# Antibody loop swaps against Immunity protein 50

The target is Immunity protein 50 of a polymorphic toxin system from Granulicella aggregans, possibly a single domain of it: MQVLDIQGYSYEPSEGLLRTLNRSLVTSGGWVIDRRPISSTNYEFTLEIELRFVLDLYAGVIASGVELTRANHLAFTDLCTCRLHLKGSSELRQIIGIRLEVCFLSQQGSNALLHPGYSVA

The starting binder is an antibody Fv: VH: EVQLVQSGGGLVKPGGSLRLSCAASGITLSDYHASWVRQAPGKGLEWVSVITSSGNTAYADSVKGRFTISRDNSKNTLYLQMNSLRAEDTAVYYCARLELLQPGILGMDYWGQGTLVTVSS VL: DIQMTQSPSSLSASVGDRVTITCRASQSVSNFLNWYQQKPGKAPKLLIYAASSLQSGVPSRFSGSGSETEFTLTISSLHPDDFATYYCQQMSYDSPWTFGQGTKVEIK

Predicted complex (target, then binder):
């Protein structure tokens, strides 16, 4: 199973955005396996989706207000752009694992993550 | 400064083969998606093929199975291998960089100068 | 495939004229619509992306509008440098990406 690690950020309060994001992920055809805090400012979604729905998922993540790094935009557009060249309709049903980490910048007291777009080590 | 410098092209008989080259400077090609677009004499633009930053590819139906897009990252160069050429493949071929201009929005913001391919008995 | 149909196919205009070119998609492309300018013997140049956003270095007399299936490129006051062929292009997430057939703007 292909797994995509996604880094995003937001200046909005976590409570509302996490609810909006979860709804967007589910309505796009994703199923959320887990959602957990990984620090006081960072939350992680673990989800799965069929490749044929990855376009809707990407649109949903953008619409939720999460800002993605350039590398993550390229990874999504990579999946979207060429998904229809895959062999047979059965390959479009293949499961893509997604680990989406969101950093909430408005909740940082130390300014430790002021410029989203870098990988969490 | 970003430049896409094309080479190759020329006159070839039906059934023949030709390889087009597009050398990039001022950018690392693998940080972008890249495409070939063609224009038959006196006609409009037709998308031909894309290679993504990760190396995934897609083709227009009119060229599937005959054309192969590739990239040599060590030479920062995009290629189009054209086999089983037909008269209707006669066109000016452009390479183009795909830039992420806004979240989820791609555009062809830099183009090569074009290379003429003539397929004629 | 999404078909893109431009109107008109050609037009004649004078310097200073307001020029309007329309582009219709066979199905919704949201705002994933780009406009290009091409002069004879040259590569296309990106003018507008996301239906209405002006590319860097493009004069403000160019503007785009529309969404879904109907889009318009407007040149508010035509300059000598604007006599060219204009193409719309849908560039949805999925390839293939299709261009309109072009609109040639000629000097009257």

The site is mostly helical. It combines nonpolar and aromatic residues, including Leu55, Tyr58, Leu74 and Leu84, with polar Thr77 and Thr81 and charged Arg70, Asp78 and Arg83. Binder residues carry H: or L: for the heavy or light chain, target residues have no prefix, and numbering is sequential along each chain. Each mutant is compared with its parent, the best design so far. All structures are predicted, and every effect comes from a computed rating of the interface, not from measurement.

## CDR-L3 and the Leu55–Tyr58 surface

The first mutant combines H:Leu100→Tyr with L:Tyr93→Ile. In the parent, H:Leu100 rests against His73, while L:Tyr93 lies across Leu55, Tyr58 and Cys80 and hydrogen-bonds to Thr81 through its backbone. Predicted binding is reduced. The mutant has no reliable modelled placement, and either a bulkier side chain at His73 or the missing light-chain ring could be responsible.

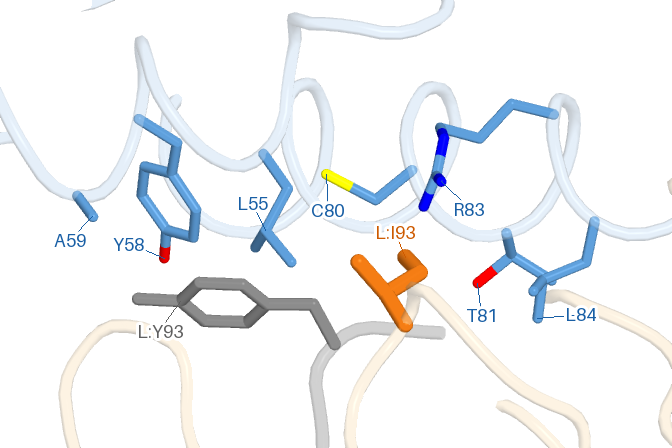
L:Tyr93→Ile near Leu55, Tyr58 and Cys80, with the old side chain in gray, the new one in orange and target residues in blue. The close-ups each come from a single predicted structure, whose polar contacts are dashed; the discussion ignores those that don't recur across predictions.

L:Tyr93→Val changes the residue covering Leu55, Tyr58 and Cys80 on its own. The swap is computed to be strongly unfavorable, and the binding geometry becomes uncertain. Valine is probably too short to span the surface that the aromatic ring covers.

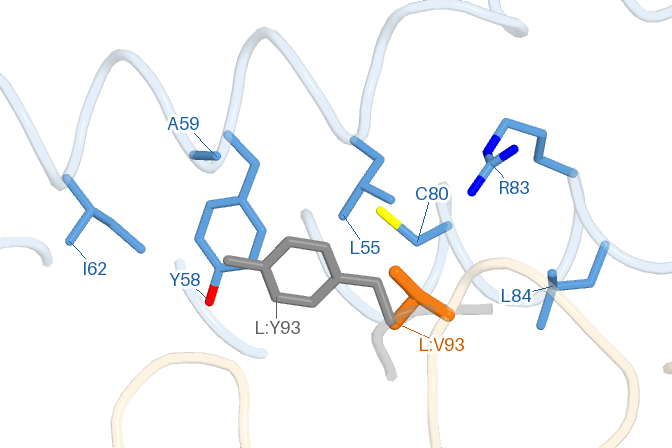
L:Tyr93→Val with Leu55, Tyr58, Ile62 and Cys80.

H:Asp31→Leu, at a residue whose backbone hydrogen-bonds to Arg70, is paired with L:Tyr93→Leu on the same Leu55–Tyr58 surface. This mutant is far inferior by the score and yields no dependable complex. Leucine may be a poor substitute for a flat ring, and removing a negative charge near Arg70 may also cost something.

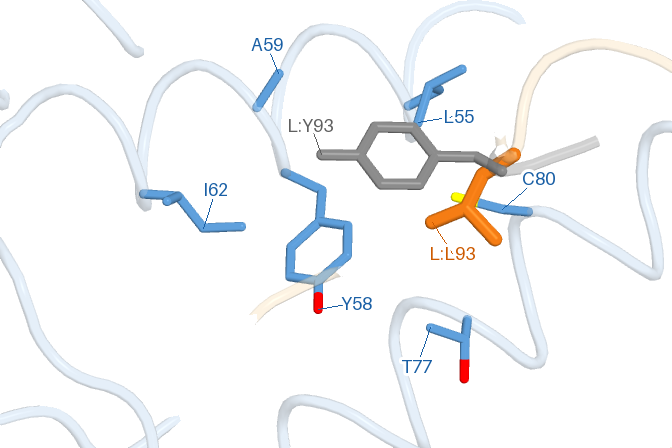
L:Tyr93→Leu with Leu55, Tyr58, Thr77 and Cys80.

The next mutant joins H:Leu106→Phe, where leucine contacts Thr77, to L:Tyr93→Val. Predicted binding is greatly reduced, again without a trustworthy pose. The valine swap alone causes a large loss, so little can be concluded about the phenylalanine. The starting design remains the parent.

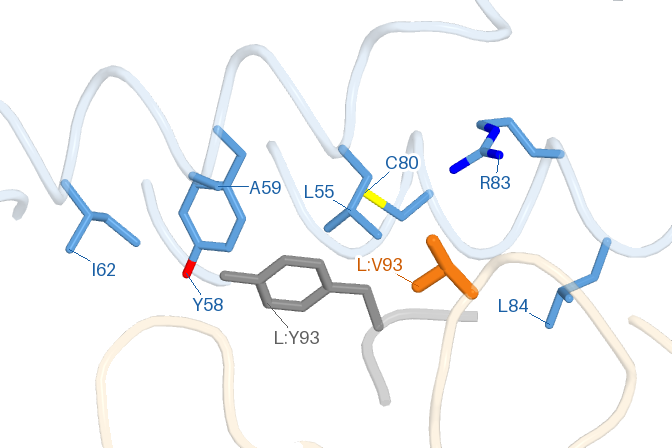
L:Tyr93→Val with Leu55, Tyr58, Cys80 and Leu84.

## CDR-H2 and Asp78

H:Thr52→Lys replaces a threonine that both touches Asp78 and hydrogen-bonds to it. The result is computed to be highly unfavorable, and the antibody cannot be placed with confidence. Although lysine complements the charge of Asp78, it is probably too long for a spot where a short hydroxyl side chain already reaches its partner.

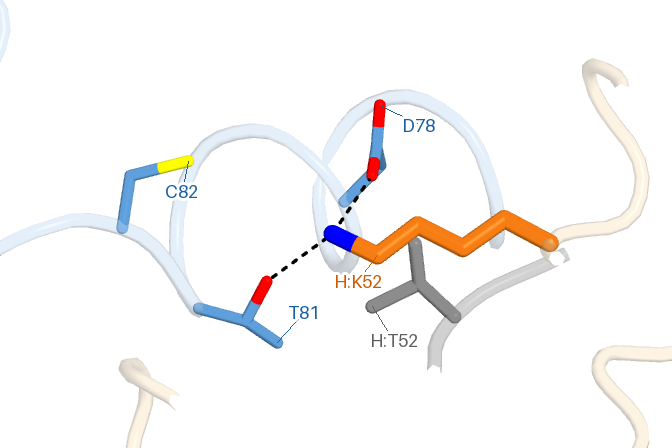
H:Thr52→Lys with Asp78, Thr81 and Cys82.

One position along, H:Ser53→Tyr changes a serine that only grazes Leu74 and Asp78. Predicted binding is improved, and this mutant becomes the parent. The ring settles against Leu74, Ala75 and Asp78, while the backbone hydrogen bond from H:Ser54 to Asp78 is lost. Covering helix surface that serine leaves open apparently outweighs that loss.

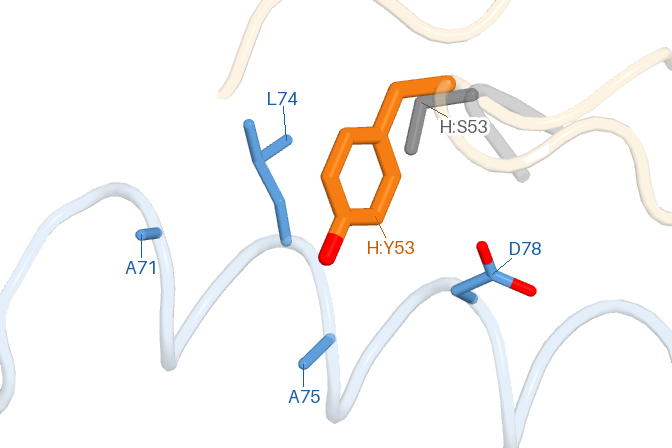
H:Ser53→Tyr with Ala71, Leu74, Ala75 and Asp78.

## The loops around Thr81 and His73

L:Tyr93→Glu is combined with L:Ser95→Ala. In this parent, the tyrosine covers Leu55, Tyr58, Ala59 and Cys80, and both binder residues hydrogen-bond with Thr81. By the score, the mutant is much inferior, and its contacts cannot be reliably modelled. It brings a charge to a largely nonpolar patch and removes a hydroxyl from beside Thr81, either of which could explain the drop.

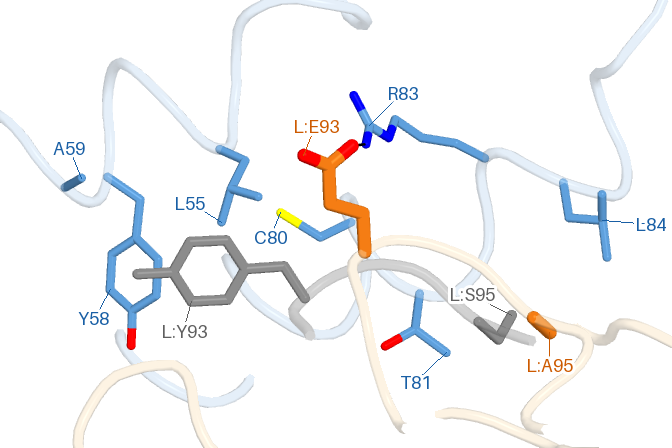
L:Tyr93→Glu and L:Ser95→Ala with Leu55, Tyr58, Cys80 and Thr81.

H:Leu100→Arg alters the side chain lying against His73. Predicted binding is sharply reduced, and no credible arrangement of the complex emerges. A long, positive side chain probably suits this position poorly, especially with Arg70 close by.

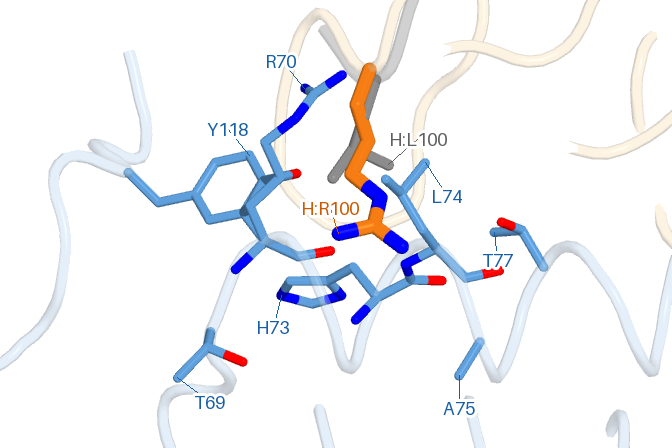
H:Leu100→Arg, laid onto the parent's pose, with Arg70, His73, Leu74 and Thr77.

H:Val50→Tyr and H:Leu100→Ile together change residues that contact Thr81 and His73, respectively. The pair is computed to be strongly favorable and is carried forward. H:Tyr50 sits against Thr81 and hydrogen-bonds to both its side chain and its backbone, while H:Ile100 touches Leu74 as well as His73. CDR-L3 also shifts: L:Tyr93 trades Tyr58 for Thr77 and Thr81, L:Pro96 meets Leu84, and hydrogen bonds from L:Tyr93 and L:Ser95 to Thr81 disappear. Both the new polar contacts and the broader nonpolar packing plausibly help, but neither swap is tested alone.

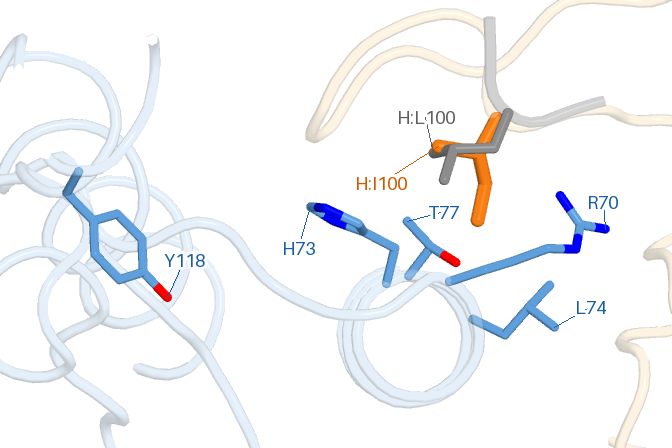
H:Leu100→Ile with Arg70, His73, Leu74 and Thr77.

## The Arg83–His85 side of the site

H:Asn56→Ser and L:Asp94→Pro replace a hydrogen-bond partner of Asp78 and the salt-bridge partner of Arg83. The mutant is far inferior by the score. H:Ser56 keeps a hydrogen bond to Asp78, but L:Pro94 offers only contact with Leu84, and H:Tyr50 loses its bond to the Thr81 side chain. The missing charge pair is a likely cause, though the serine may contribute.

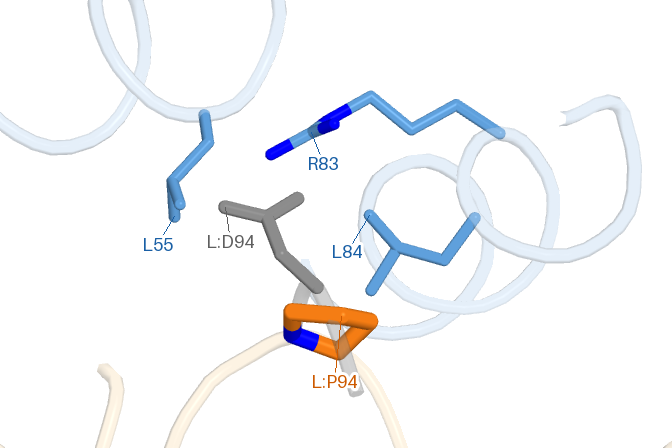
L:Asp94→Pro with Leu55, Arg83 and Leu84.

H:Thr57→Asp, at a residue that just brushes His85, accompanies L:Tyr93→His, where the ring now contacts Leu55, Thr77, Cys80 and Thr81. A large reduction in binding is predicted. H:Asp57 makes no consistent target contact. L:His93 gives up Thr77 and forms a backbone hydrogen bond with Leu84, while L:Phe32 reaches Leu55 and L:Trp97 reaches Leu84. However, the salt bridge between L:Asp94 and Arg83 breaks. The smaller, more polar ring may seat CDR-L3 differently, although the aspartate cannot be ruled out.

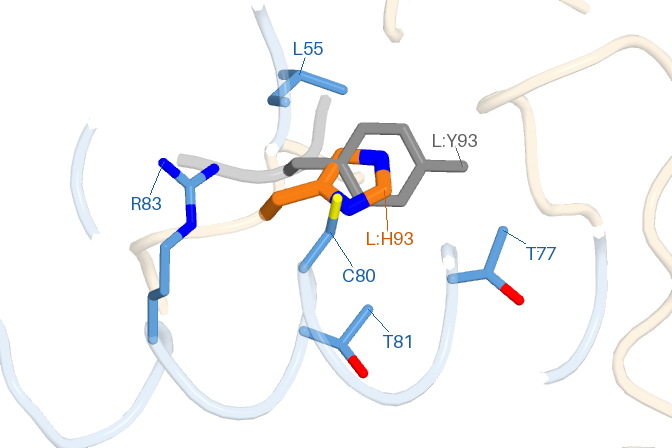
L:Tyr93→His with Leu55, Thr77, Cys80, Thr81 and Arg83.

## CDR-H3 and CDR-H2 along the helices

H:Pro103→Gln changes a CDR-H3 residue lying against Ile62 and His73. Predicted binding is essentially unchanged, and the parent is retained. Glutamine keeps the same neighbors, although L:Pro96 loses contact with Leu84. This position does not seem to depend on the proline ring.

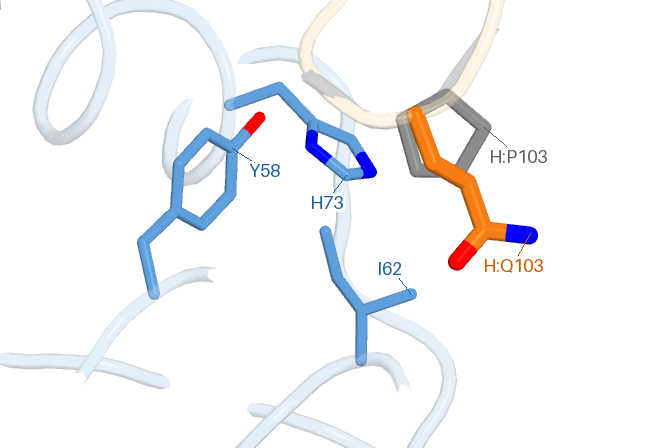
H:Pro103→Gln with Tyr58, Ile62 and His73.

H:Thr52→Arg returns to the threonine that touches and hydrogen-bonds to Asp78. This swap is computed to be very unfavorable. Arginine contacts Asp78 and Cys82, but it bonds to the Asp78 backbone and forms no salt bridge. H:Asn56 loses its hydrogen bond to Asp78, and L:Pro96 leaves Leu84. H:Ser54 regains its backbone bond, and L:Phe32 and L:Trp97 pick up contacts, without making up the deficit. As with lysine, a long side chain seems to disturb the close fit around Asp78.

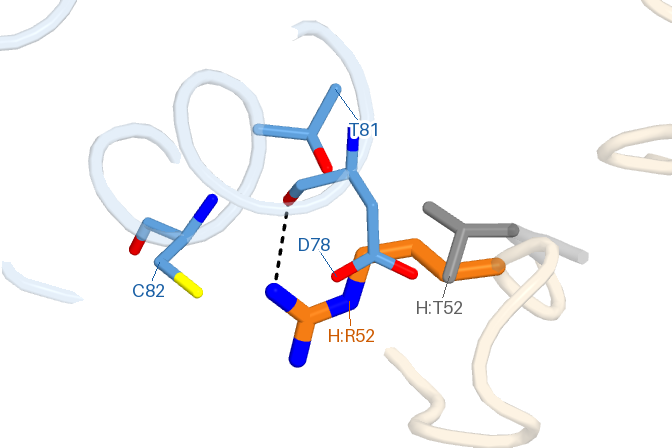
H:Thr52→Arg with Asp78, Thr81 and Cys82.

H:Thr57→Ala is paired with H:Gly104→Pro. The threonine lies at the fringe of His85, and the glycine backbone hydrogen-bonds to Tyr58. The mutant is superior by the score and replaces the parent. H:Ala57 remains peripheral, whereas H:Pro104 exchanges the hydrogen bond for packing against Leu55 and Tyr58. H:Tyr50 gains contact with Leu84 and bonds to His85 in place of the Thr81 side chain. H:Thr52 reaches Thr81, while H:Pro103 leaves Ile62 and L:Tyr93 leaves Thr77. Proline may add nonpolar cover and stiffen the loop, but its share of the gain is not isolated.

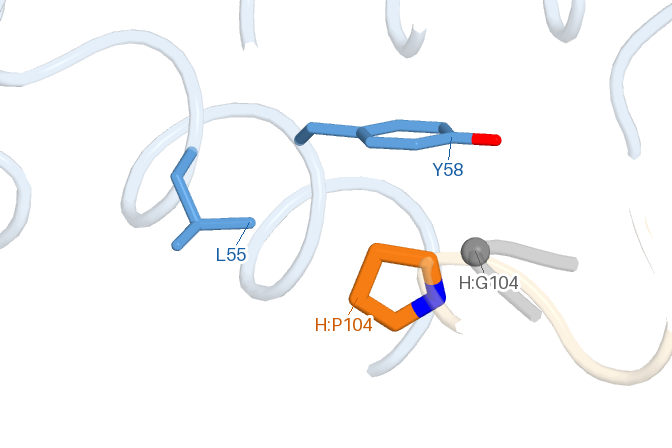
H:Gly104→Pro with Leu55 and Tyr58.

## The resulting design

The best design carries H:Val50→Tyr, H:Ser53→Tyr, H:Thr57→Ala, H:Leu100→Ile and H:Gly104→Pro, with the light chain unaltered. It is far superior to the start by the score, and its interface is modelled with confidence.

Its sequence is: VH: EVQLVQSGGGLVKPGGSLRLSCAASGITLSDYHASWVRQAPGKGLEWVSYITYSGNAAYADSVKGRFTISRDNSKNTLYLQMNSLRAEDTAVYYCARLEILQPPILGMDYWGQGTLVTVSS VL: DIQMTQSPSSLSASVGDRVTITCRASQSVSNFLNWYQQKPGKAPKLLIYAASSLQSGVPSRFSGSGSETEFTLTISSLHPDDFATYYCQQMSYDSPWTFGQGTKVEIK

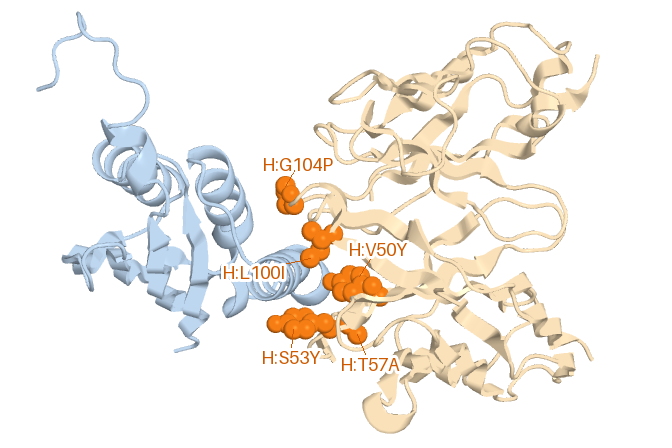
The whole final complex, with the target in pale blue, the binder in pale orange and side chains that differ from the start as orange spheres.

## What the target wants

The predictions favor broad packing along the helices. Tyrosine suits L:93, over Leu55 and Cys80, and H:53, over Leu74 and Ala75. Gains also come with tyrosine at H:50, compact isoleucine at H:100 and proline at H:104, although each arrives alongside another swap. H:103 accepts either proline or glutamine.

Around that packing, the favored design keeps short hydrogen-bonding side chains at H:52, H:54 and H:56 for Asp78, and H:His33 for Thr77. Acidic residues at H:99 and L:94 pair with Arg70 and Arg83.

The predictions disfavor long basic side chains at H:52, despite the nearby acid, and arginine at H:100. Every mutant that replaces L:Tyr93 also fares worse, as do both that lose the Arg83 salt bridge, though most of these carry a second swap.